# Designing a minibinder for a ChrR-like cupin protein

The target is a bacterial protein containing a ChrR-like cupin domain, and the binder is a helical miniprotein of 86 residues.

Target sequence: MFRFDMSTIEWTHFQGSPRFDYHIDYAIAVLGAQPDIGVIDLLVKWAPNAYCHYHRHLAATTTLVLGGEQNLYETTNTGETIHKVRKAGDYALSPGGDLHMEQAGPDGALIFFGFVSADGRLFETLDKDHNTLATATVQEWAAGNIDGGRRTSIG

Starting binder: SEFYRDDGFKELKRKLERNSDGSSTSKSVKALLKLIYDNFSDEVLKRFLKRMKENGVLEVLKDFLKKNGMDEELEYTLRIEAEIDQ

Structure prediction before any mutation:
């Protein structure tokens, strides 16, 4: 029974572990999914100044900042880091393949992500050496198993 | 792969068009729009709606709001559009 107000959103919280040397503190909720066409929409909230896990997108992703600030630290094919800043109202599209981490600003962040996956994969959680620790999929996350790729047990 | 700041509006238009029938498949789009109207400050929301008009999305948005019974959001949007057109 889906609801449109924030009080009914089911959050899955993620925190860091000794494997990660950066401060991870964020939560994910599934707003809706159409798994048969590879669509899933997520809402993500970050604690102030906290990061999400380092990851690579495997699906086309739209990103809308609903509140606060998104600091995107993207790793290029040559290993350089590019820093992009997005604020409330900023809406962007990536075709997939982005390798990055995101950090909230001092007031945290609330961000919408719309995924469209051709093969059912969404993103890979990575360690500092770019090894894949876990892969998130539309089917698992639409079914409510949203901690598999970012669970503290991987760290 | 590249992020394009304004290309998100093109995908938002597609999302609105794909999900305009008021069915259960439009629940996440309704939630997104509710979050937009509820969480953006008045200034940010006016700027966002202006950007939607500039990117050819505002008519699709108004149609979605009407078809999905989002009357308060529609009324606000019509008022802002009138201000933009001045």
């Amino acid at each position: 029974m889906f609801r449109f107000d924030m009080s009914t959103i089911e959050w899955t919280h993620f925190q860091g572990s000794p494997r990660f040397d950066y401060h991870i503190d964020y939560a994910i909720a599934v707003l809706g999914a159409q798994p048969d066409i590879g669509v899933i929409d997520l809402l993500v909230k970050w604690a102030p100044n906290a990061y999400c896990h380092y990851h690579r997108h495997l699906a086309a992703t739209t990103t809308l900042v609903l509140g606060g600030e998104q600091n995107l630290y993207e790793t290029t094919n040559t290993g350089e880091t590019i820093h992009k800043v997005r604020k409330a109202g900023d809406y962007a599209l990536s075709p997939g393949g982005d390798l990055h981490m995101e950090q909230a600003g001092p007031d945290g962040a609330l961000i919408f992500f719309g995924f469209v996956s051709a093969d059912g994969r969404l993103f890979e959680t990575l360690d500092k050496d770019h090894n894949t620790l876990a892969t998130a999929t539309v089917q698992e996350w639409a079914a409510g198993n949203i901690d598999g790729g970012r669970r503290t047990s991987i760290g | 792969s590249e992020f394009y700041r304004d290309d998100g509006f093109k995908e938002l238009k597609r999302k609105l068009e794909r999900n305009s029938d008021g069915s259960s498949t439009s629940k996440s789009v309704k939630a997104l729009l509710k979050l937009i109207y509820d969480n953006f400050s008045d200034e940010v929301l006016k700027r966002f709606l202006k950007r939607m008009k500039e990117n050819g999305v505002l008519e699709v948005l108004k149609d979605f709001l009407k078809k999905n019974g989002m009357d308060e959001e529609l009324e606000y949007t019509l008022r802002i559009e009138a201000e933009i057109d001045q």

The site is mostly a face of the target's strands, including D41, L64, L66, Y91 and F112, bordered by loops. All structures and outcomes here are computed predictions, which real binding may not follow. Each step makes replacements in the baseline, the best binder so far.

## Step 1: Position 32

Is L to K at position 32 bad news for binding?

Result: Yes, predicted binding suffers badly. The binder's L32, in helix 2, rests against the target's F112. With lysine, no reliable bound arrangement emerges, probably because a charge is costly beside that aromatic ring.

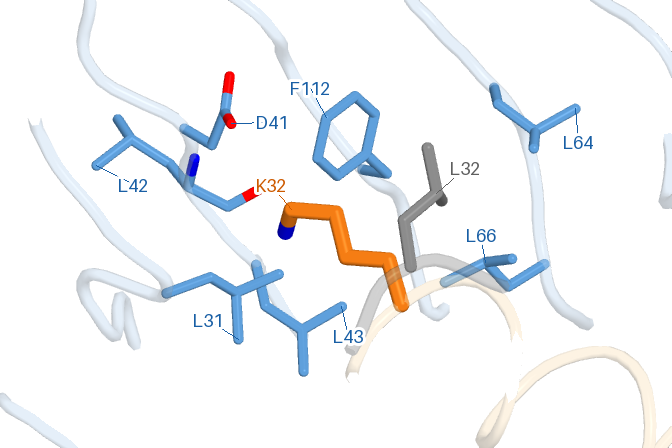
L to K at position 32, overlaid on the earlier pose near target F112, with the old side chain gray, the new orange and target residues blue. Throughout, dashed lines are the polar contacts of just the one model drawn; the text counts only contacts that most of the models share.

## Step 2: Position 44

If V to D at position 44 goes in, is the complex more or less stable?

Result: Far less stable, by prediction. The binder's V44, in helix 3, touches target A88, and aspartate leaves the docking uncertain. A carboxylate may suit neither this nonpolar contact nor the helix.

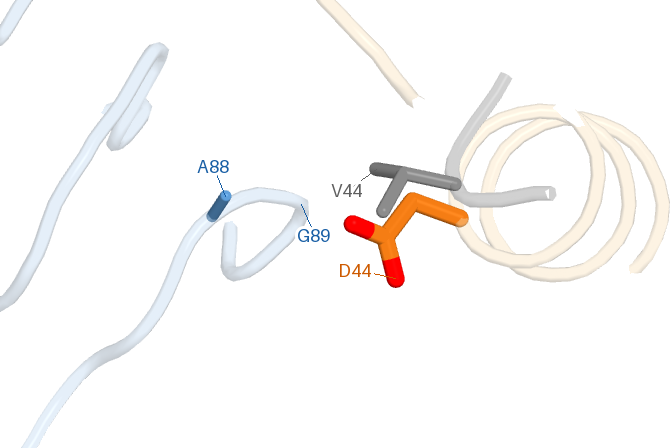
V to D at position 44, near target A88 and G89.

## Step 3: Positions 30 and 40

Would I regret ordering K to Y at position 30 with F to L at position 40?

Result: Not really; predicted binding is about the same. Tyrosine gives helix 2 a new contact with target F2. Leucine, in a binder loop, keeps phenylalanine's contacts with target L66, A88 and G89 but loses L64. Gain and loss may cancel, or both may be minor.

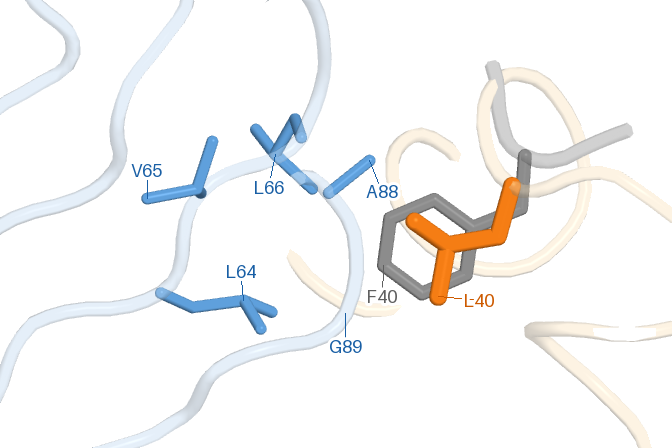
F to L at position 40, near target L64, L66, A88 and G89.

## Step 4: Position 15

Does K to R at position 15 spell trouble for binding?

Result: No, the prediction is neutral. Both positive side chains form a salt bridge from helix 1 to target D41.

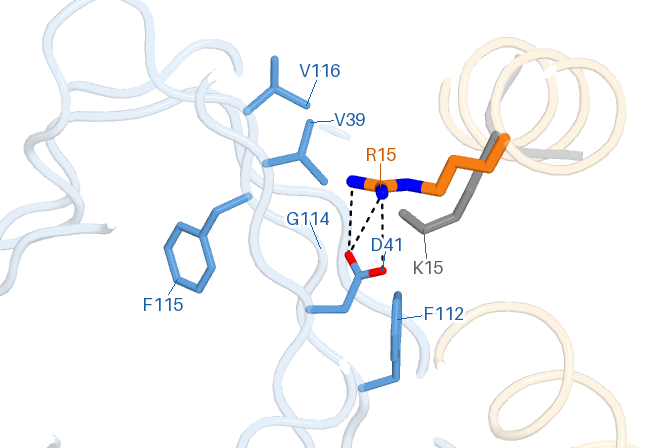
K to R at position 15, near target D41.

## Step 5: Positions 27 and 31

With K to A at position 27 and A to E at position 31, is the complex more or less stable?

Result: Less stable, in the model. In helix 2, neither residue at 27 holds a lasting target contact, while both residues at 31 touch target F4. Placing an acid against that ring is a plausible cause, but the replacements are not tested separately.

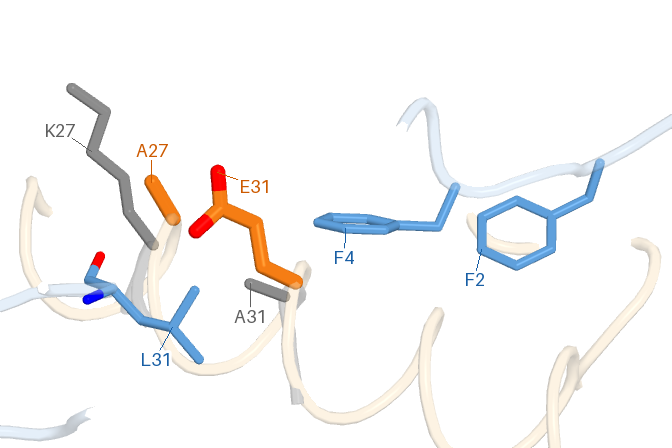
A to E at position 31 and K to A at position 27, with target F2, F4 and L31.

## Step 6: Position 32

Is L to E at position 32 an order I'd regret?

Result: Probably; expected binding gets much worse. Glutamate replaces the leucine lying against target F112, and no dependable complex is found. With both charge signs faring poorly, this spot seems to need a nonpolar side chain.

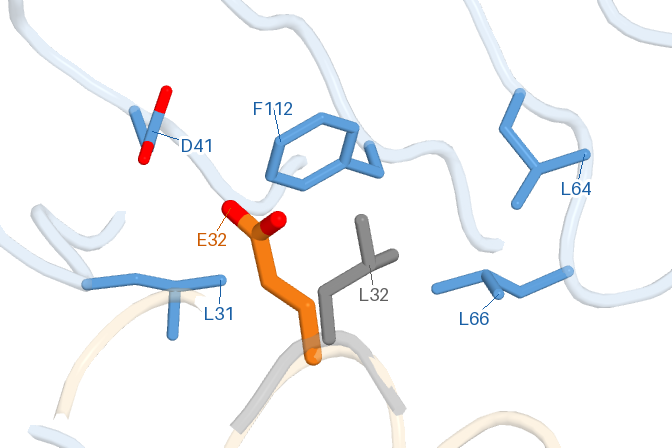
L to E at position 32, overlaid on the earlier pose near target D41 and F112.

## Step 7: Positions 9 and 15

Is F to W at position 9, with K to R at position 15, bad news?

Result: No, predicted binding hardly moves. In helix 1, tryptophan meets target Y91 as phenylalanine does. Arginine keeps the bridge to target D41, touches G114 and hydrogen-bonds to the backbone of F115, while binder E11 loses target T62. Added contacts need not mean a better design.

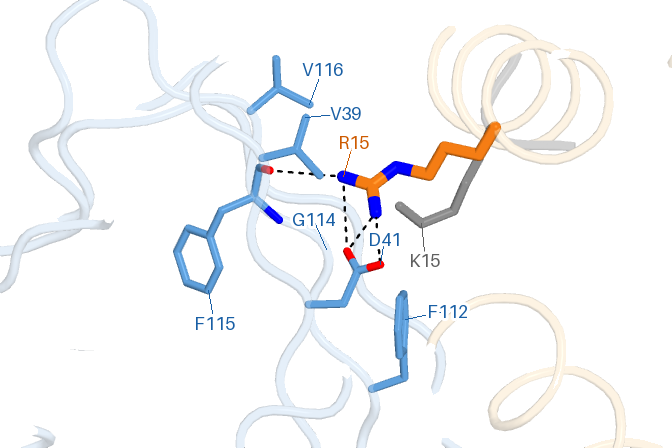
K to R at position 15, near target D41, G114 and F115.

## Step 8: Position 30

Does K to G at position 30 make the complex more or less stable?

Result: It is modelled as about equally stable. Neither residue consistently touches the target, and helix 2 apparently tolerates a flexible glycine here.

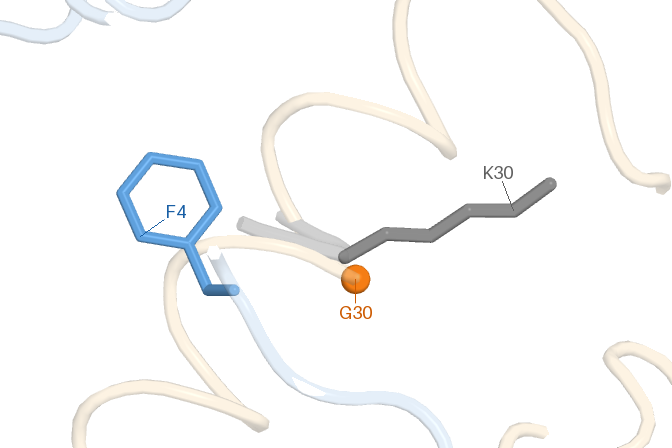
K to G at position 30, with target F4.

## Step 9: Positions 4 and 12

Would I be sorry to order Y to F at position 4 with L to G at position 12?

Result: Probably; predicted binding falls steeply. In the baseline's helix 1, Y4 makes a backbone-to-backbone hydrogen bond with target L93, and L12 leans on target Y91. The variant has no trustworthy placement. Glycine is the likelier culprit, since it removes a side chain and can loosen a helix, whereas phenylalanine could keep a backbone bond. The pair cannot prove this.

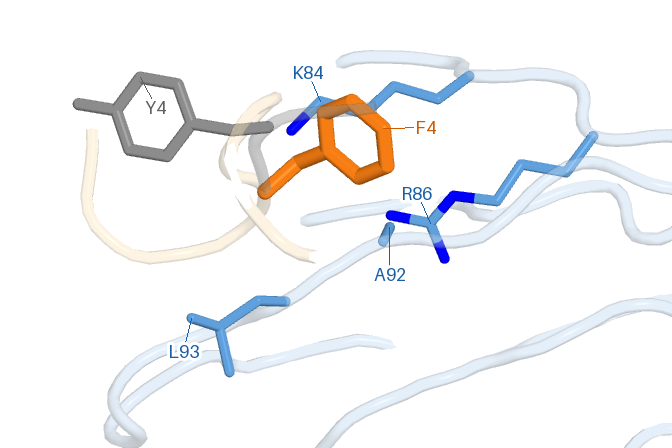
Y to F at position 4, overlaid on the earlier pose near target A92 and L93.

## Step 10: Position 34

Is K to A at position 34 bad news for binding?

Result: No, good news: predicted binding rises. Lysine in helix 2 only grazes target F4, whereas alanine settles against it. A helix-friendly, nonpolar residue seems to suit the ring better. This becomes the baseline.

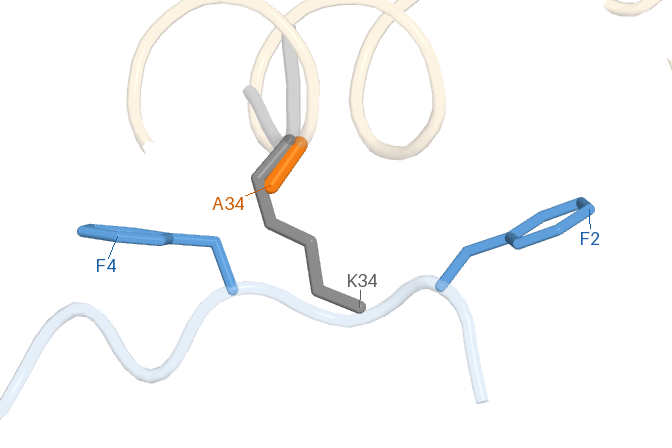
K to A at position 34, near target F2 and F4.

## Step 11: Position 8

If G to A at position 8 goes in, is the complex more or less stable?

Result: More stable, by prediction. Glycine in helix 1 merely brushes target Y91 and L93. Alanine nestles against both and A92, with a backbone hydrogen bond to Y91, and binder Y4 gains target P95. The added methyl probably fills a gap and steadies the helix. The baseline now carries A8 and A34.

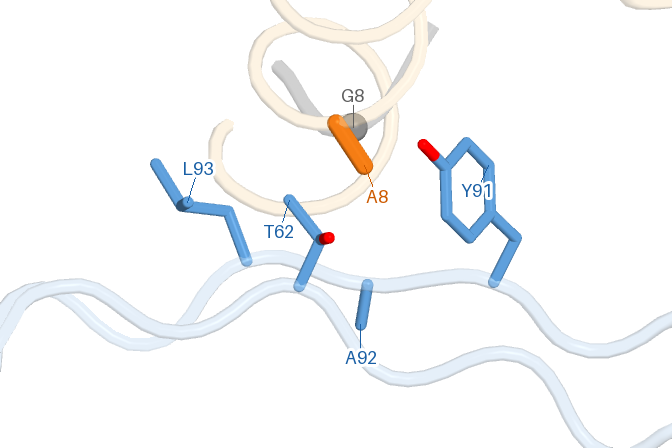
G to A at position 8, near target Y91, A92 and L93.

## Step 12: Position 32

Would I regret ordering L to R at position 32?

Result: Probably; modelled binding is far weaker. Arginine keeps leucine's contact with target F112 and adds a hydrogen bond to target Y91. However, binder K15 loses its bridge to D41, and binder E11 and F40 lose T62 and L64, respectively. Accommodating a long, charged side chain seems to disturb the surrounding interface.

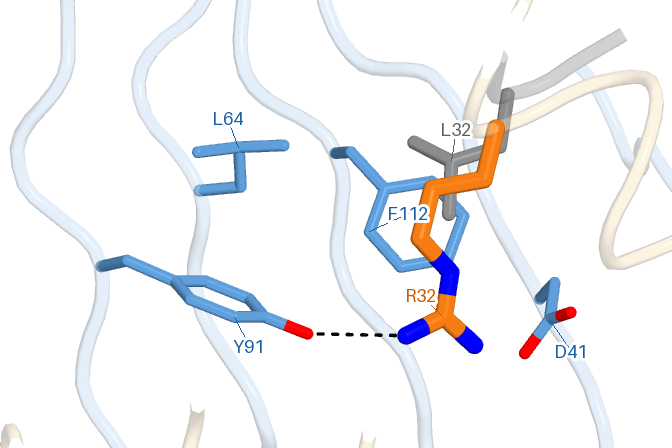
L to R at position 32, near target D41, L64, Y91 and F112.

## Step 13: Positions 18 and 35

Do R to Q at position 18 and L to N at position 35 spell trouble?

Result: Yes, predicted binding suffers heavily. Glutamine in helix 1 loses arginine's contact with target I37. In helix 2, leucine reaches target F4, L43 and L66, but asparagine reaches only L66. Binder A31 gains target L31, yet binder Y4 and A8 lose L93, and binder A34 loses F4. A polar amide in a hydrophobic patch is the likely problem, though position 18 may contribute.

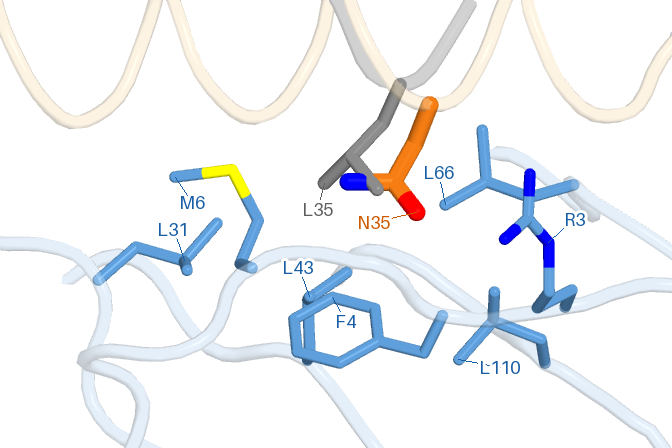
L to N at position 35, near target F4, L43 and L66.

## Step 14: Positions 7 and 38

With D to M at position 7 and D to A at position 38, is the complex more or less stable?

Result: More stable, as computed. Methionine in helix 1 touches target L93, as aspartate does. Alanine in helix 2 gives up a salt bridge to target R3 but lies against F2, R3 and F4. Binder Y37 and Y76 take over from K30 and M70 at target F2, and binder A31 loses F4. Removing acids beside nonpolar groups may help, though neither replacement can claim the credit alone. Both join the baseline.

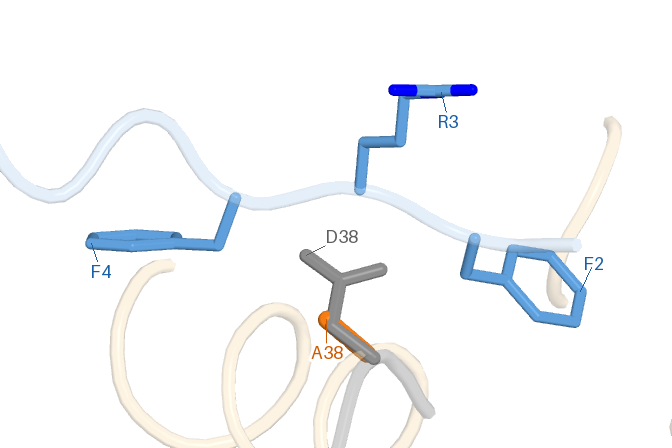
D to A at position 38, near target F2, R3 and F4.

## Step 15: Position 34

Is A to L at position 34 an order I'd regret?

Result: Not really; expected binding is essentially unchanged. Both residues meet target F4, suggesting that the earlier gain owes more to replacing lysine with something nonpolar than to small size. The baseline keeps alanine.

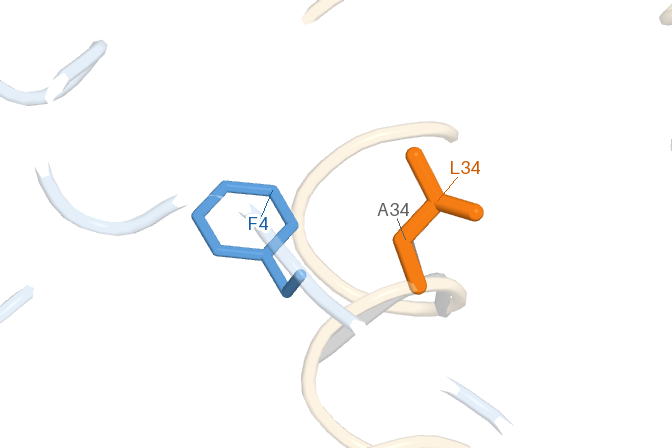
A to L at position 34, near target F4.

## Step 16: Positions 39 and 47

Are N to E at position 39 and R to V at position 47 bad news?

Result: No, the prediction is neutral. Glutamate in helix 2 keeps asparagine's contact with target L66 and adds L110. Valine in helix 3 drops arginine's faint contact with target A88. Binder L35 gains target M6 while binder F40 loses A88, with no evident net benefit.

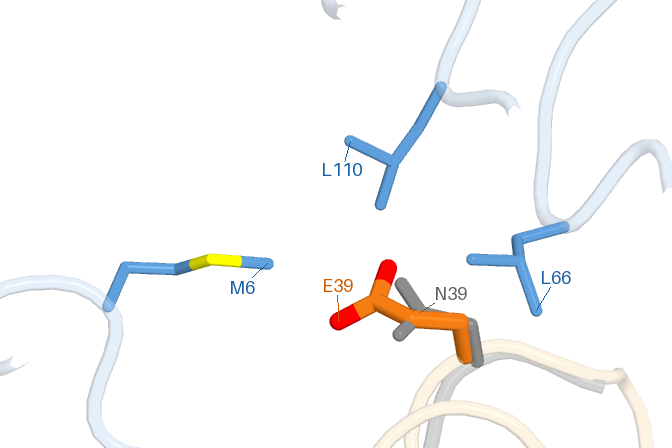
N to E at position 39, near target M6, L66 and L110.

## Step 17: Position 15

Does K to L at position 15 leave the complex more or less stable?

Result: Less stable, by prediction. Leucine loses the salt bridge to target D41 and finds no lasting partner. Binder R18 also loses target I37, although binder V44 regains A88. Since arginine is tolerated here, positive charge appears to matter.

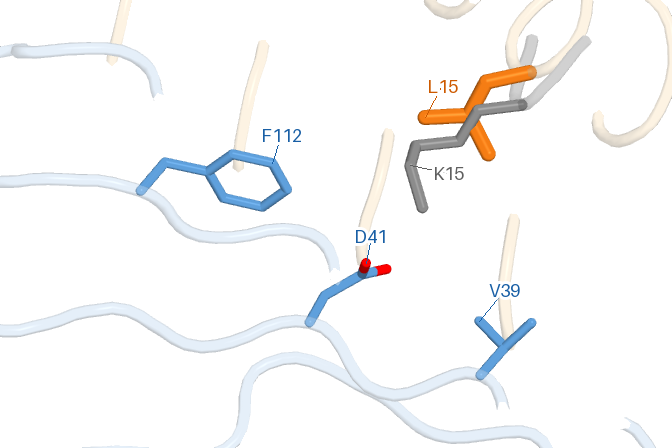
K to L at position 15, near target D41.

## What this target wants

The best design comes from step 14 and carries M7, A8, A34 and A38. It is predicted to bind far better than the start, with a confidently modelled interface.

Final binder: SEFYRDMAFKELKRKLERNSDGSSTSKSVKALLALIYANFSDEVLKRFLKRMKENGVLEVLKDFLKKNGMDEELEYTLRIEAEIDQ

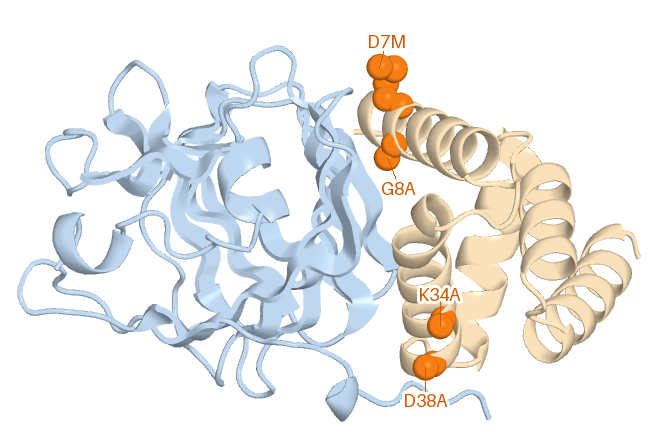
The final complex, with the target pale blue, the binder pale orange and side chains that differ from the start as orange spheres.

The predictions favor a hydrophobic center, with binder L32 against target F112, binder L35 against F4, L43 and L66, and phenylalanine or leucine at 40 beside L66. Along the target's Y91 to L93, they favor alanine at binder position 8, an aromatic at 9 and probably leucine at 12. Target F4 suits alanine or leucine at binder position 34, and target D41 calls for lysine or arginine at 15. Binder M7 and A38 are favored as a pair.

The predictions argue against charge at binder position 32, aspartate at 44 and leucine at 15. On the weaker evidence of paired replacements, they also discourage glycine at 12, glutamate at 31 and asparagine at 35.